Sequence changes in a minibinder against a Flavobacterium lipocalin

Target, a lipocalin family protein from Flavobacterium sp.: MKTIILVSLFFLQFQTSDLVGKWSFSKFEPSKNLDNESKAIASNAFSKFSFEFRNDATYDMNKSRKKESGTWKTEAGFIVTTNSDGFTDKIKFIQKHKDTLRLEIEAGDFIVFNRAQ

Starting minibinder: MSLTREEKIRIGKEAFEVVLKSNKFGFRPEDLEDELEEIVEEVSDDDDEDRELLREELRQLLEKFLKQ

The predicted pose of the binder on its target:
């Protein structure tokens, strides 16, 4: 009984600790070959994004000119946020390294964030 | 080298389509209007007619997106 509980806590800790922290925009990775100017303009829109995921399951996010907060969790490769107004978003993520977070806009298009400190 | 009217519209629409797809980060209609205006400002020079034409094109994209 104790062994099963310890394994479950270890598994949850491993996933939670990898996402907890502050994240700032690094780059936009389109799957299609966009005109360089179009890519730069879209990247500028994303460059204002930053967010923090906390151990207590709360988050803050800066989006262009607005701030948003609420709760977060993970579901099988997705980050699920519920903001203070009750809106829920489900965002697919890929994390190959603890300090880099890739969020999928649509199949093959990613916004990449680096851990800030 | 200045952009033609057609290039301004193409580039603005391509960039805005990416922004619309990223709405998963809680872009709401109010936020999308702000991003629309930023793209108009970034792409267009001081030509008021080109600005208005691009703005109209991007607004049509926004309306289509919101009806989905």
């Amino acid at each position: 009984m104790k062994t099963i509980i310890l394994v479950s806590l270890f598994f949850l800790q491993f996933q939670t600790s990898d996402l907890v922290g502050k994240w700032s925009f690094s780059k936009f990775e389109p799957s299609k070959n966009l005109d360089n100017e179009s890519k730069a303009i879209a990247s500028n829109a994303f460059s204002k994004f930053s967010f923090e995921f906390r151990n207590d399951a709360t988050y803050d996010m800066n989006k262009s000119r607005k701030k948003e907060s609420g709760t977060w969790k993970t579901e099988a490769g997705f980050i699920v946020t519920t903001n203070s107004d009750g809106f829920t978003d489900k965002i697919k993520f890929i994390q190959k390294h603890k300090d880099t977070l890739r969020l999928e806009i649509e199949a093959g298009d990613f916004i990449v964030f680096n851990r800030a400190q | 080298m200045s952009l033609t009217r057609e290039e301004k519209i193409r580039i603005g629409k391509e960039a805005f389509e990416v922004v619309l797809k990223s709405n998963k980060f809680g872009f709401r209609p109010e936020d999308l209007e702000d991003e629309l205006e930023e793209i108009v400002e970034e792409v267009s020079d001081d030509d008021d007619e080109d600005r208005e034409l691009l703005r109209e094109e991007l607004r049509q994209l926004l309306e289509k997106f919101l009806k989905q």

All structures and changes in binding were computed, and none was checked by experiment.

1. The first mutant changed R to H at position 28, E to N at 35 and V to F at 43, and appeared in the prediction to compromise binding. Binder residue 28 shifted from target F87 to K66, and N35 lost the hydrogen bond to target S64. The binder's D31 also lost its salt bridge to target K66. New packing of F43 against target I41 apparently did not compensate, and the starting sequence remained the working design.

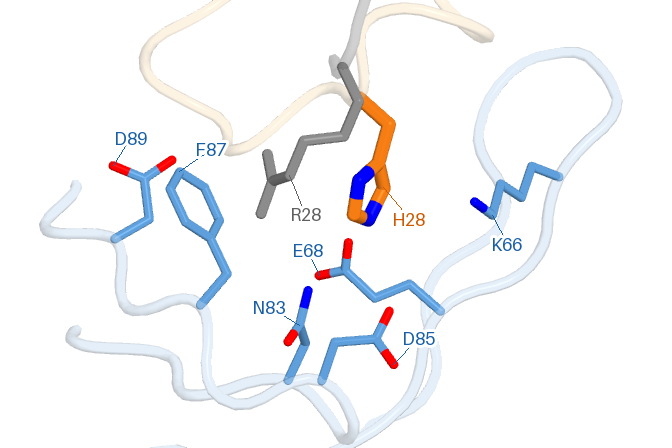
R to H at position 28 near target K66, E68, F87 and D89, with the old side chain gray, the new one orange and target residues blue. Here and below, any dashes link polar atoms that lie close in one sampled model; the description keeps to bonds found in a majority of the models.

2. With I to M at position 11 and A to G at 15, the mutant was predicted to be a worse binder than the working design. M11 kept contact with target E37 but not S38, and G15 only grazed target I41, where alanine had packed. Glycine has no side chain and tends to loosen helices, either of which may have mattered.

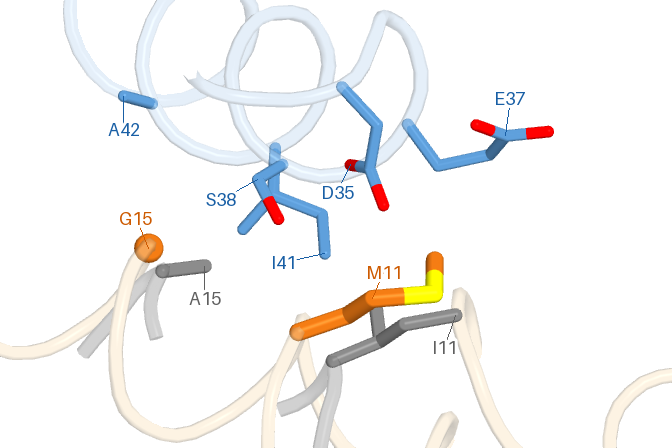
I to M at position 11 and A to G at 15, beside target E37, S38 and I41.

3. F to D at position 25 with E to Y at 38 gave a large predicted impairment. F25 had nestled among target F49, I91, L103 and I111, while E38 had paired with target K48. The mutant could not be placed reliably, so its contacts were unknown. Putting a charge into that hydrophobic pocket was a likely cost.

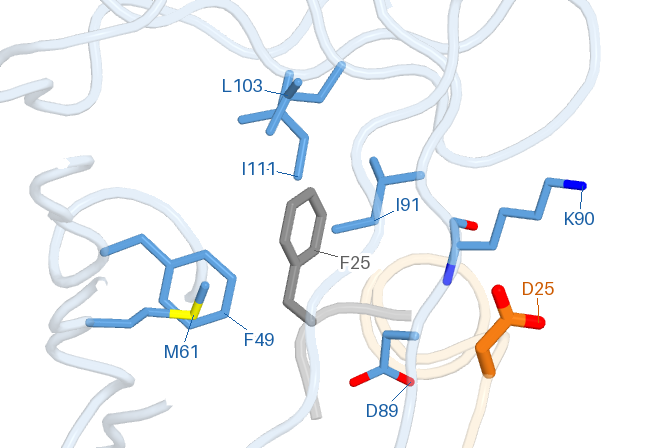
F to D at position 25, overlaid on the earlier pose, with target F49, I91, L103 and I111.

4. After K to R at position 21, R to F at 28 and E to M at 38, computed binding paralleled that of the working design, which was kept. R21 held the salt bridge to target E106 and also reached D109. Meanwhile, binder residue 28 lost its packing against target F87, and M38 could not pair with target K48. Gains and losses may have cancelled.

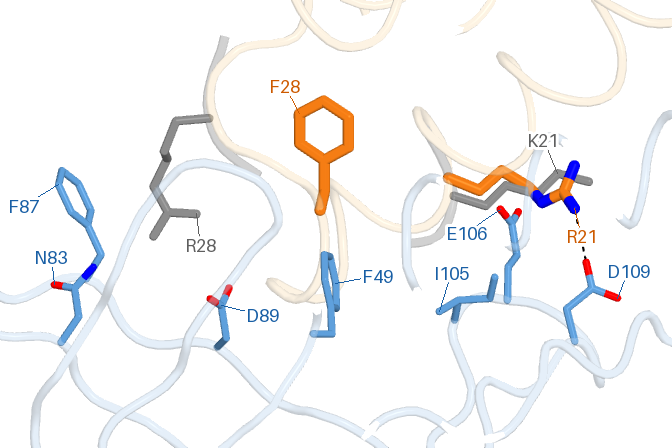
K to R at position 21 and R to F at 28, with target F87, E106 and D109.

5. With E to D at position 38 and E to Q at 42 in place, predicted binding was stronger, and both replacements were carried forward. D38, in the second helix, kept the salt bridge to target K48 and added R65, which binder D34 now engaged too. Q42 retained the hydrogen bond to target N44 while packing against it and I41. The shorter acid may have suited this basic patch, though neither replacement was tested alone.

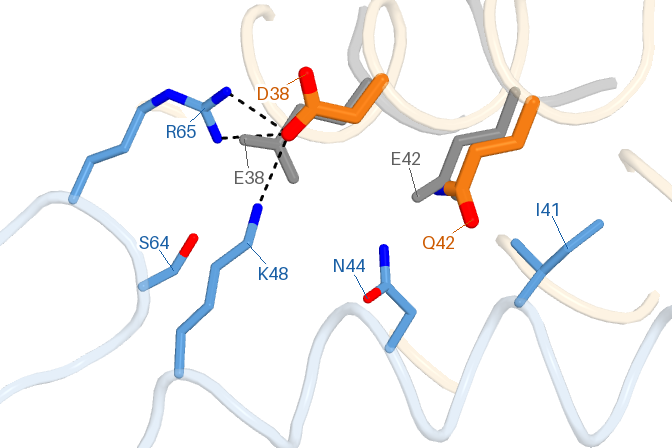
E to D at position 38 and E to Q at 42, with target I41, N44, K48 and R65.

6. The modelled interface after K to P at position 24 and K to A at 67 was plausibly more stable, and both joined the working design. Position 24 only brushed the target before and after, and 67 had no lasting contact. The gains lay elsewhere: binder F25 reached target F113, R28 paired with target E68, and E14 hydrogen-bonded to the backbone of target D35. Proline near the end of the first helix may have repositioned its neighbours.

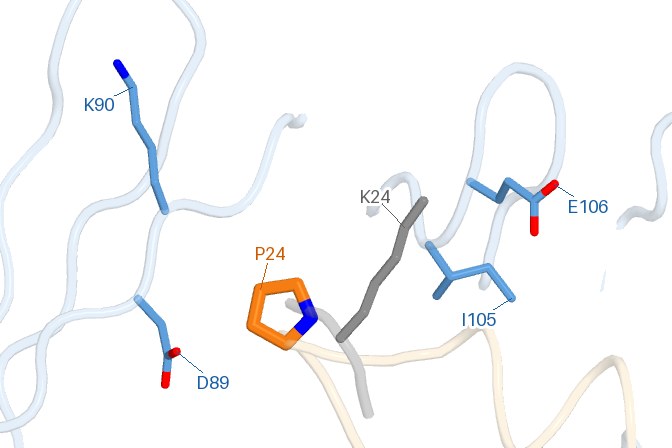
K to P at position 24, near target D89, K90 and I105.

7. V to A at position 18, K to I at 21 and D to Y at 38 appeared to compromise predicted binding severely, leaving no dependable pose. V18 had rested against target F28, A42 and F46. K21 had paired with target E106, and D38 with target K48 and R65. Shrinking a hydrophobic contact while removing charges from both helices probably cost too much.

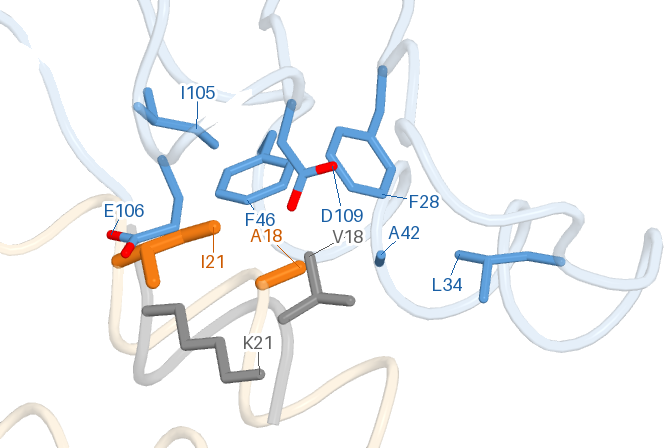
V to A at position 18 and K to I at 21, with target F28, A42, F46 and E106.

8. The mutant with E to Y at position 14, P to K at 24 and E to S at 35 was a far worse binder in the model. Y14 packed against target F28 and L34 but gave up hydrogen bonds to D35 and S38. Binder S35 lost the glutamate's links to target K48, S64 and R65, and the contacts gained with target F113 and E68 disappeared. New hydrogen bonds from K24 to the target backbone at E104 and I105 apparently could not offset this.

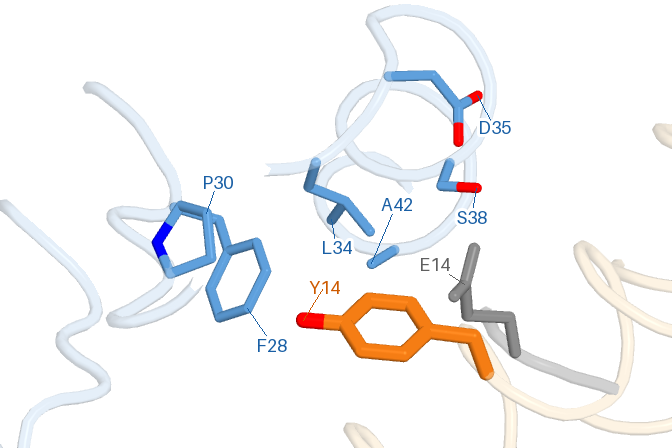
E to Y at position 14, with target F28, L34, D35 and S38.

9. F to D at position 25, this time with E to Y at 30, gave a large computed impairment. D25 made no lasting contact with the pocket that phenylalanine had filled, and neighbouring G26 lost its backbone hydrogen bond to target K63. Y30 gave up the salt bridge to target K66. As in mutant 3, the likely problem was that aspartate is costly to bury.

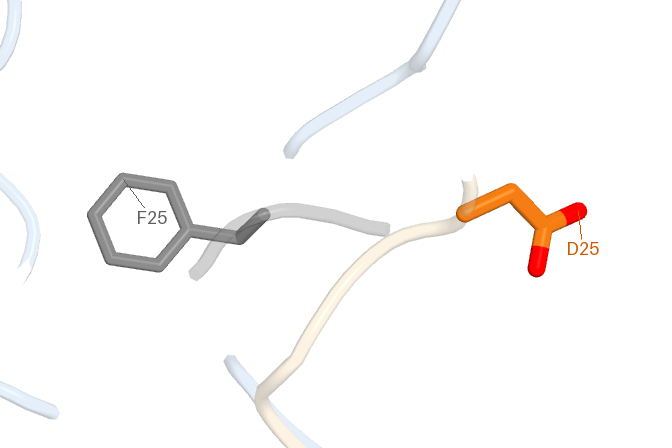
F to D at position 25, with the previous binder overlaid on the new pose and no target residues drawn.

10. With L to M at position 3, E to R at 14 and E to D at 30, the mutant outperformed the working design in predicted binding and replaced it. R14 traded the glutamate's hydrogen bonds for a salt bridge to target D35, taking over from binder R10. D30 lay against target K66 without the former salt bridge, but binder D31 and D34 now paired with that lysine. Position 3 had no persistent contact at this stage, so the rearranged charge pairs seemed the likelier explanation.

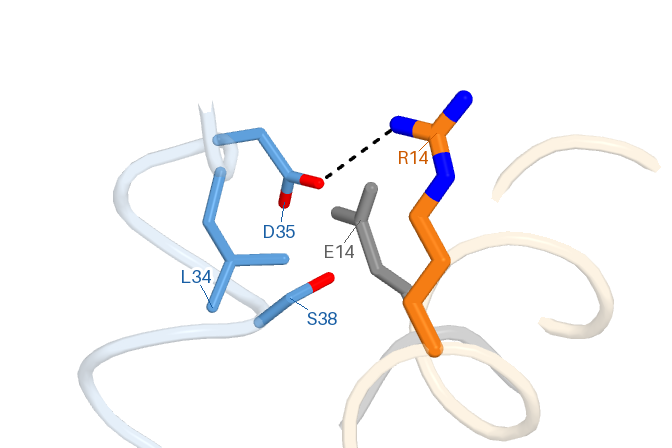
E to R at position 14, with target L34, D35 and S38.

11. With F to A at position 25, D to Q at 30 and D to Y at 38 in place, predicted binding was much weaker, and no trustworthy pose emerged. Alanine was presumably too small to replace F25 against target F49, I91, L103 and F113. The other replacements removed acids facing target K66, K48 and R65.

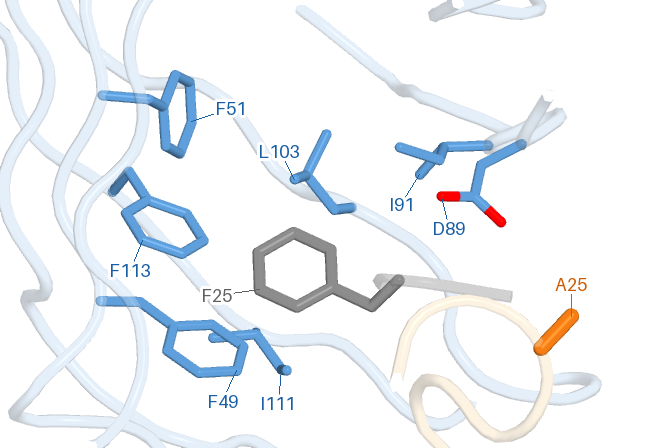
F to A at position 25, overlaid on the earlier pose, with target F49, I91, L103 and F113.

12. The computed interface after P to K at position 24, R to Q at 28 and D to Q at 31 was plausibly less stable. K24 again hydrogen-bonded to the backbone of target I105, but Q28 lost the salt bridges to target E68 and D89. Q31 still touched target K63 and K66, though without charge pairing. Neutral amides seemed poor substitutes here.

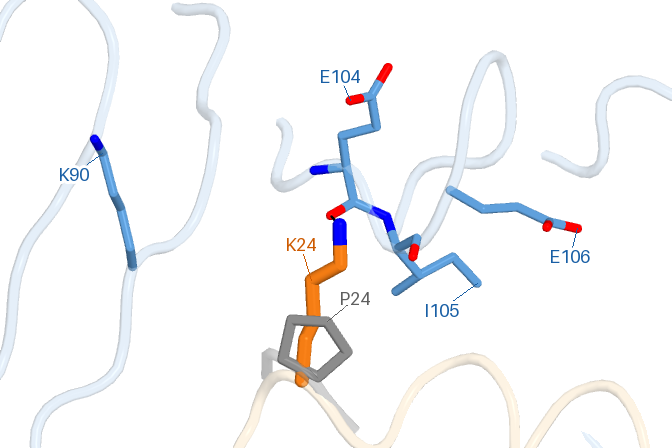
P to K at position 24, with target K90, E104 and I105.

13. F to Y at position 27, R to Q at 28 and I to V at 39 appeared, by the calculation, to weaken binding. Y27 kept target F49 but lost F46, and Q28 again gave up target E68 and D89. V39 still packed against target I41, which pointed to the loop replacements as the likelier cause.

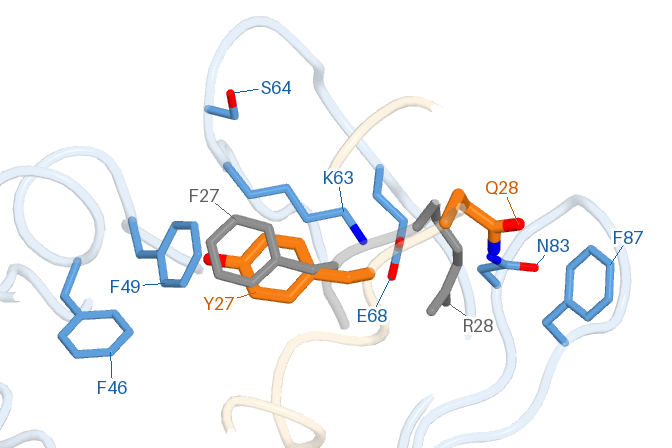
F to Y at position 27 and R to Q at 28, with target F46, F49, E68 and F87.

14. The mutant with K to Q at position 21, F to W at 25 and R to K at 28 was predicted to bind about as well as the working design and was not adopted. W25 fitted the pocket, touching target M61 in place of F113. Q21 stayed against target E106 without a salt bridge, and K28 kept target D89 but not E68. The pocket seemed able to accept a larger ring.

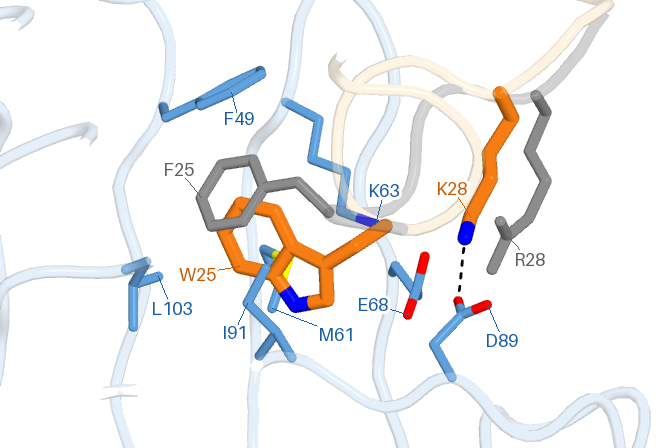
F to W at position 25 and R to K at 28, with target F49, M61, E68 and D89.

15. A to Y at position 15, P to E at 24 and D to K at 31 gave a severe predicted impairment, with no reliable pose to inspect. A15 had sat against target S38 and I41, where tyrosine may not have fitted. Repulsion was also plausible, since K31 would have faced target K63 and K66, and E24 would have been near target D89.

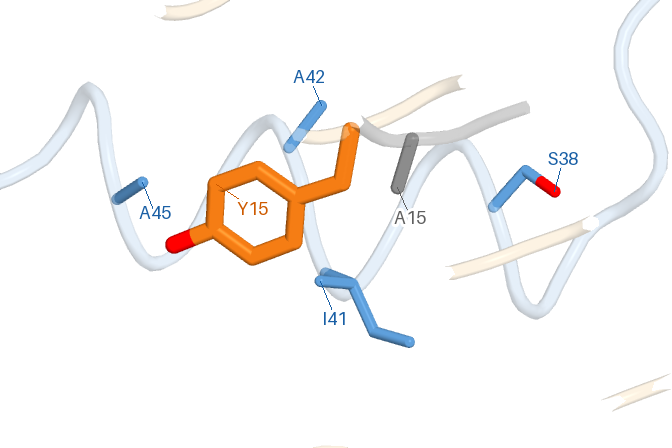
A to Y at position 15, with target S38, I41, A42 and A45.

16. After I to V at position 11, N to A at 23 and F to L at 25, modelled binding surpassed that of the working design, and all three were kept. V11 preserved the contacts with target E37 and S38, while A23 skimmed target D89, where asparagine had made no lasting contact. L25 held target F49 and F113 but lost I91 and L103. Binder R28 and D31 gained packing against target F87 and K63, respectively, but the contacts did not clearly explain the improvement.

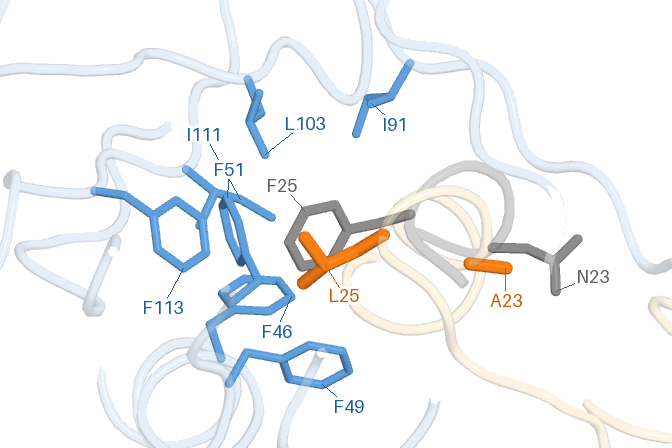
F to L at position 25 and N to A at 23, with target F49, I91, L103 and F113.

17. With P to I at position 24 and R to E at 28 in place, predicted binding was weaker. I24 lost the proline's packing against target I91, and E28 swapped target E68, D89 and F87 for salt bridges to K63 and K66. Binder V18 and L25 also came away from target F46 and F49, respectively. The new pairing may have drawn the binder off its hydrophobic seat.

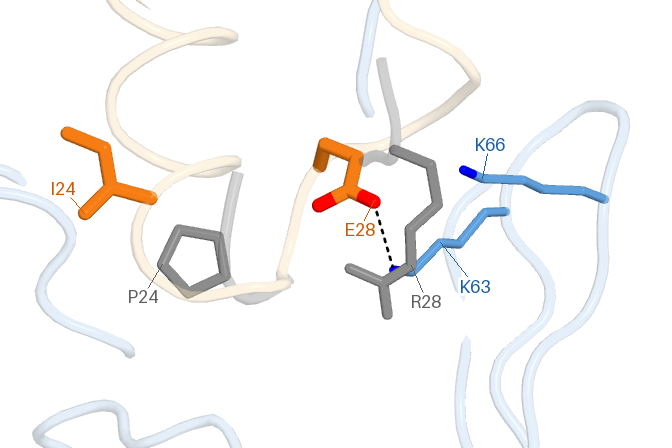
R to E at position 28 and P to I at 24, with target K63 and K66 and the previous binder overlaid on the new pose.

The best design was mutant 16, predicted to bind far better than the starting sequence: MSMTREEKIRVGKRAFEVVLKSAPLGFRPDDLEDELEDIVEQVSDDDDEDRELLREELRQLLEKFLAQ

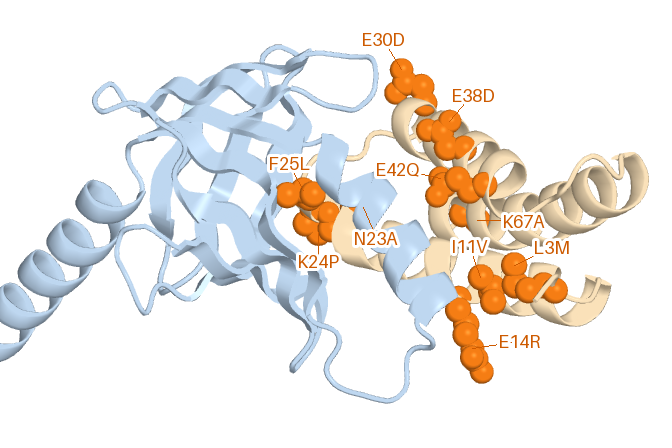
The final complex, with the target pale blue, the binder pale orange and side chains that differ from the start as orange spheres.

Overall, the predictions favoured a hydrophobic centre bordered by matched charges, although replacements always came in groups and individual roles remained inferences. Binder position 25 needed a sizeable hydrophobic side chain for the pocket around target F49: L, F and W were accommodated, whereas every mutant with D or A fared far worse. V18 and F27 covered target F46, and a small A15 sat with I39 against target I41. Proline was preferred at position 24.

Around that centre, the models favoured acids at binder positions 30, 31, 34, 35 and 38, facing target K48, K63, R65 and K66, with Q42 hydrogen-bonding to target N44. Basic residues suited position 14 (target D35), 21 (target E106) and 28 (target E68 and D89), although Q21 and F28 each appeared in a neutral mutant. The predictions argued against glycine or a bulky ring at 15, stripping acids from the second helix and, most of all, a charged or very small residue at 25.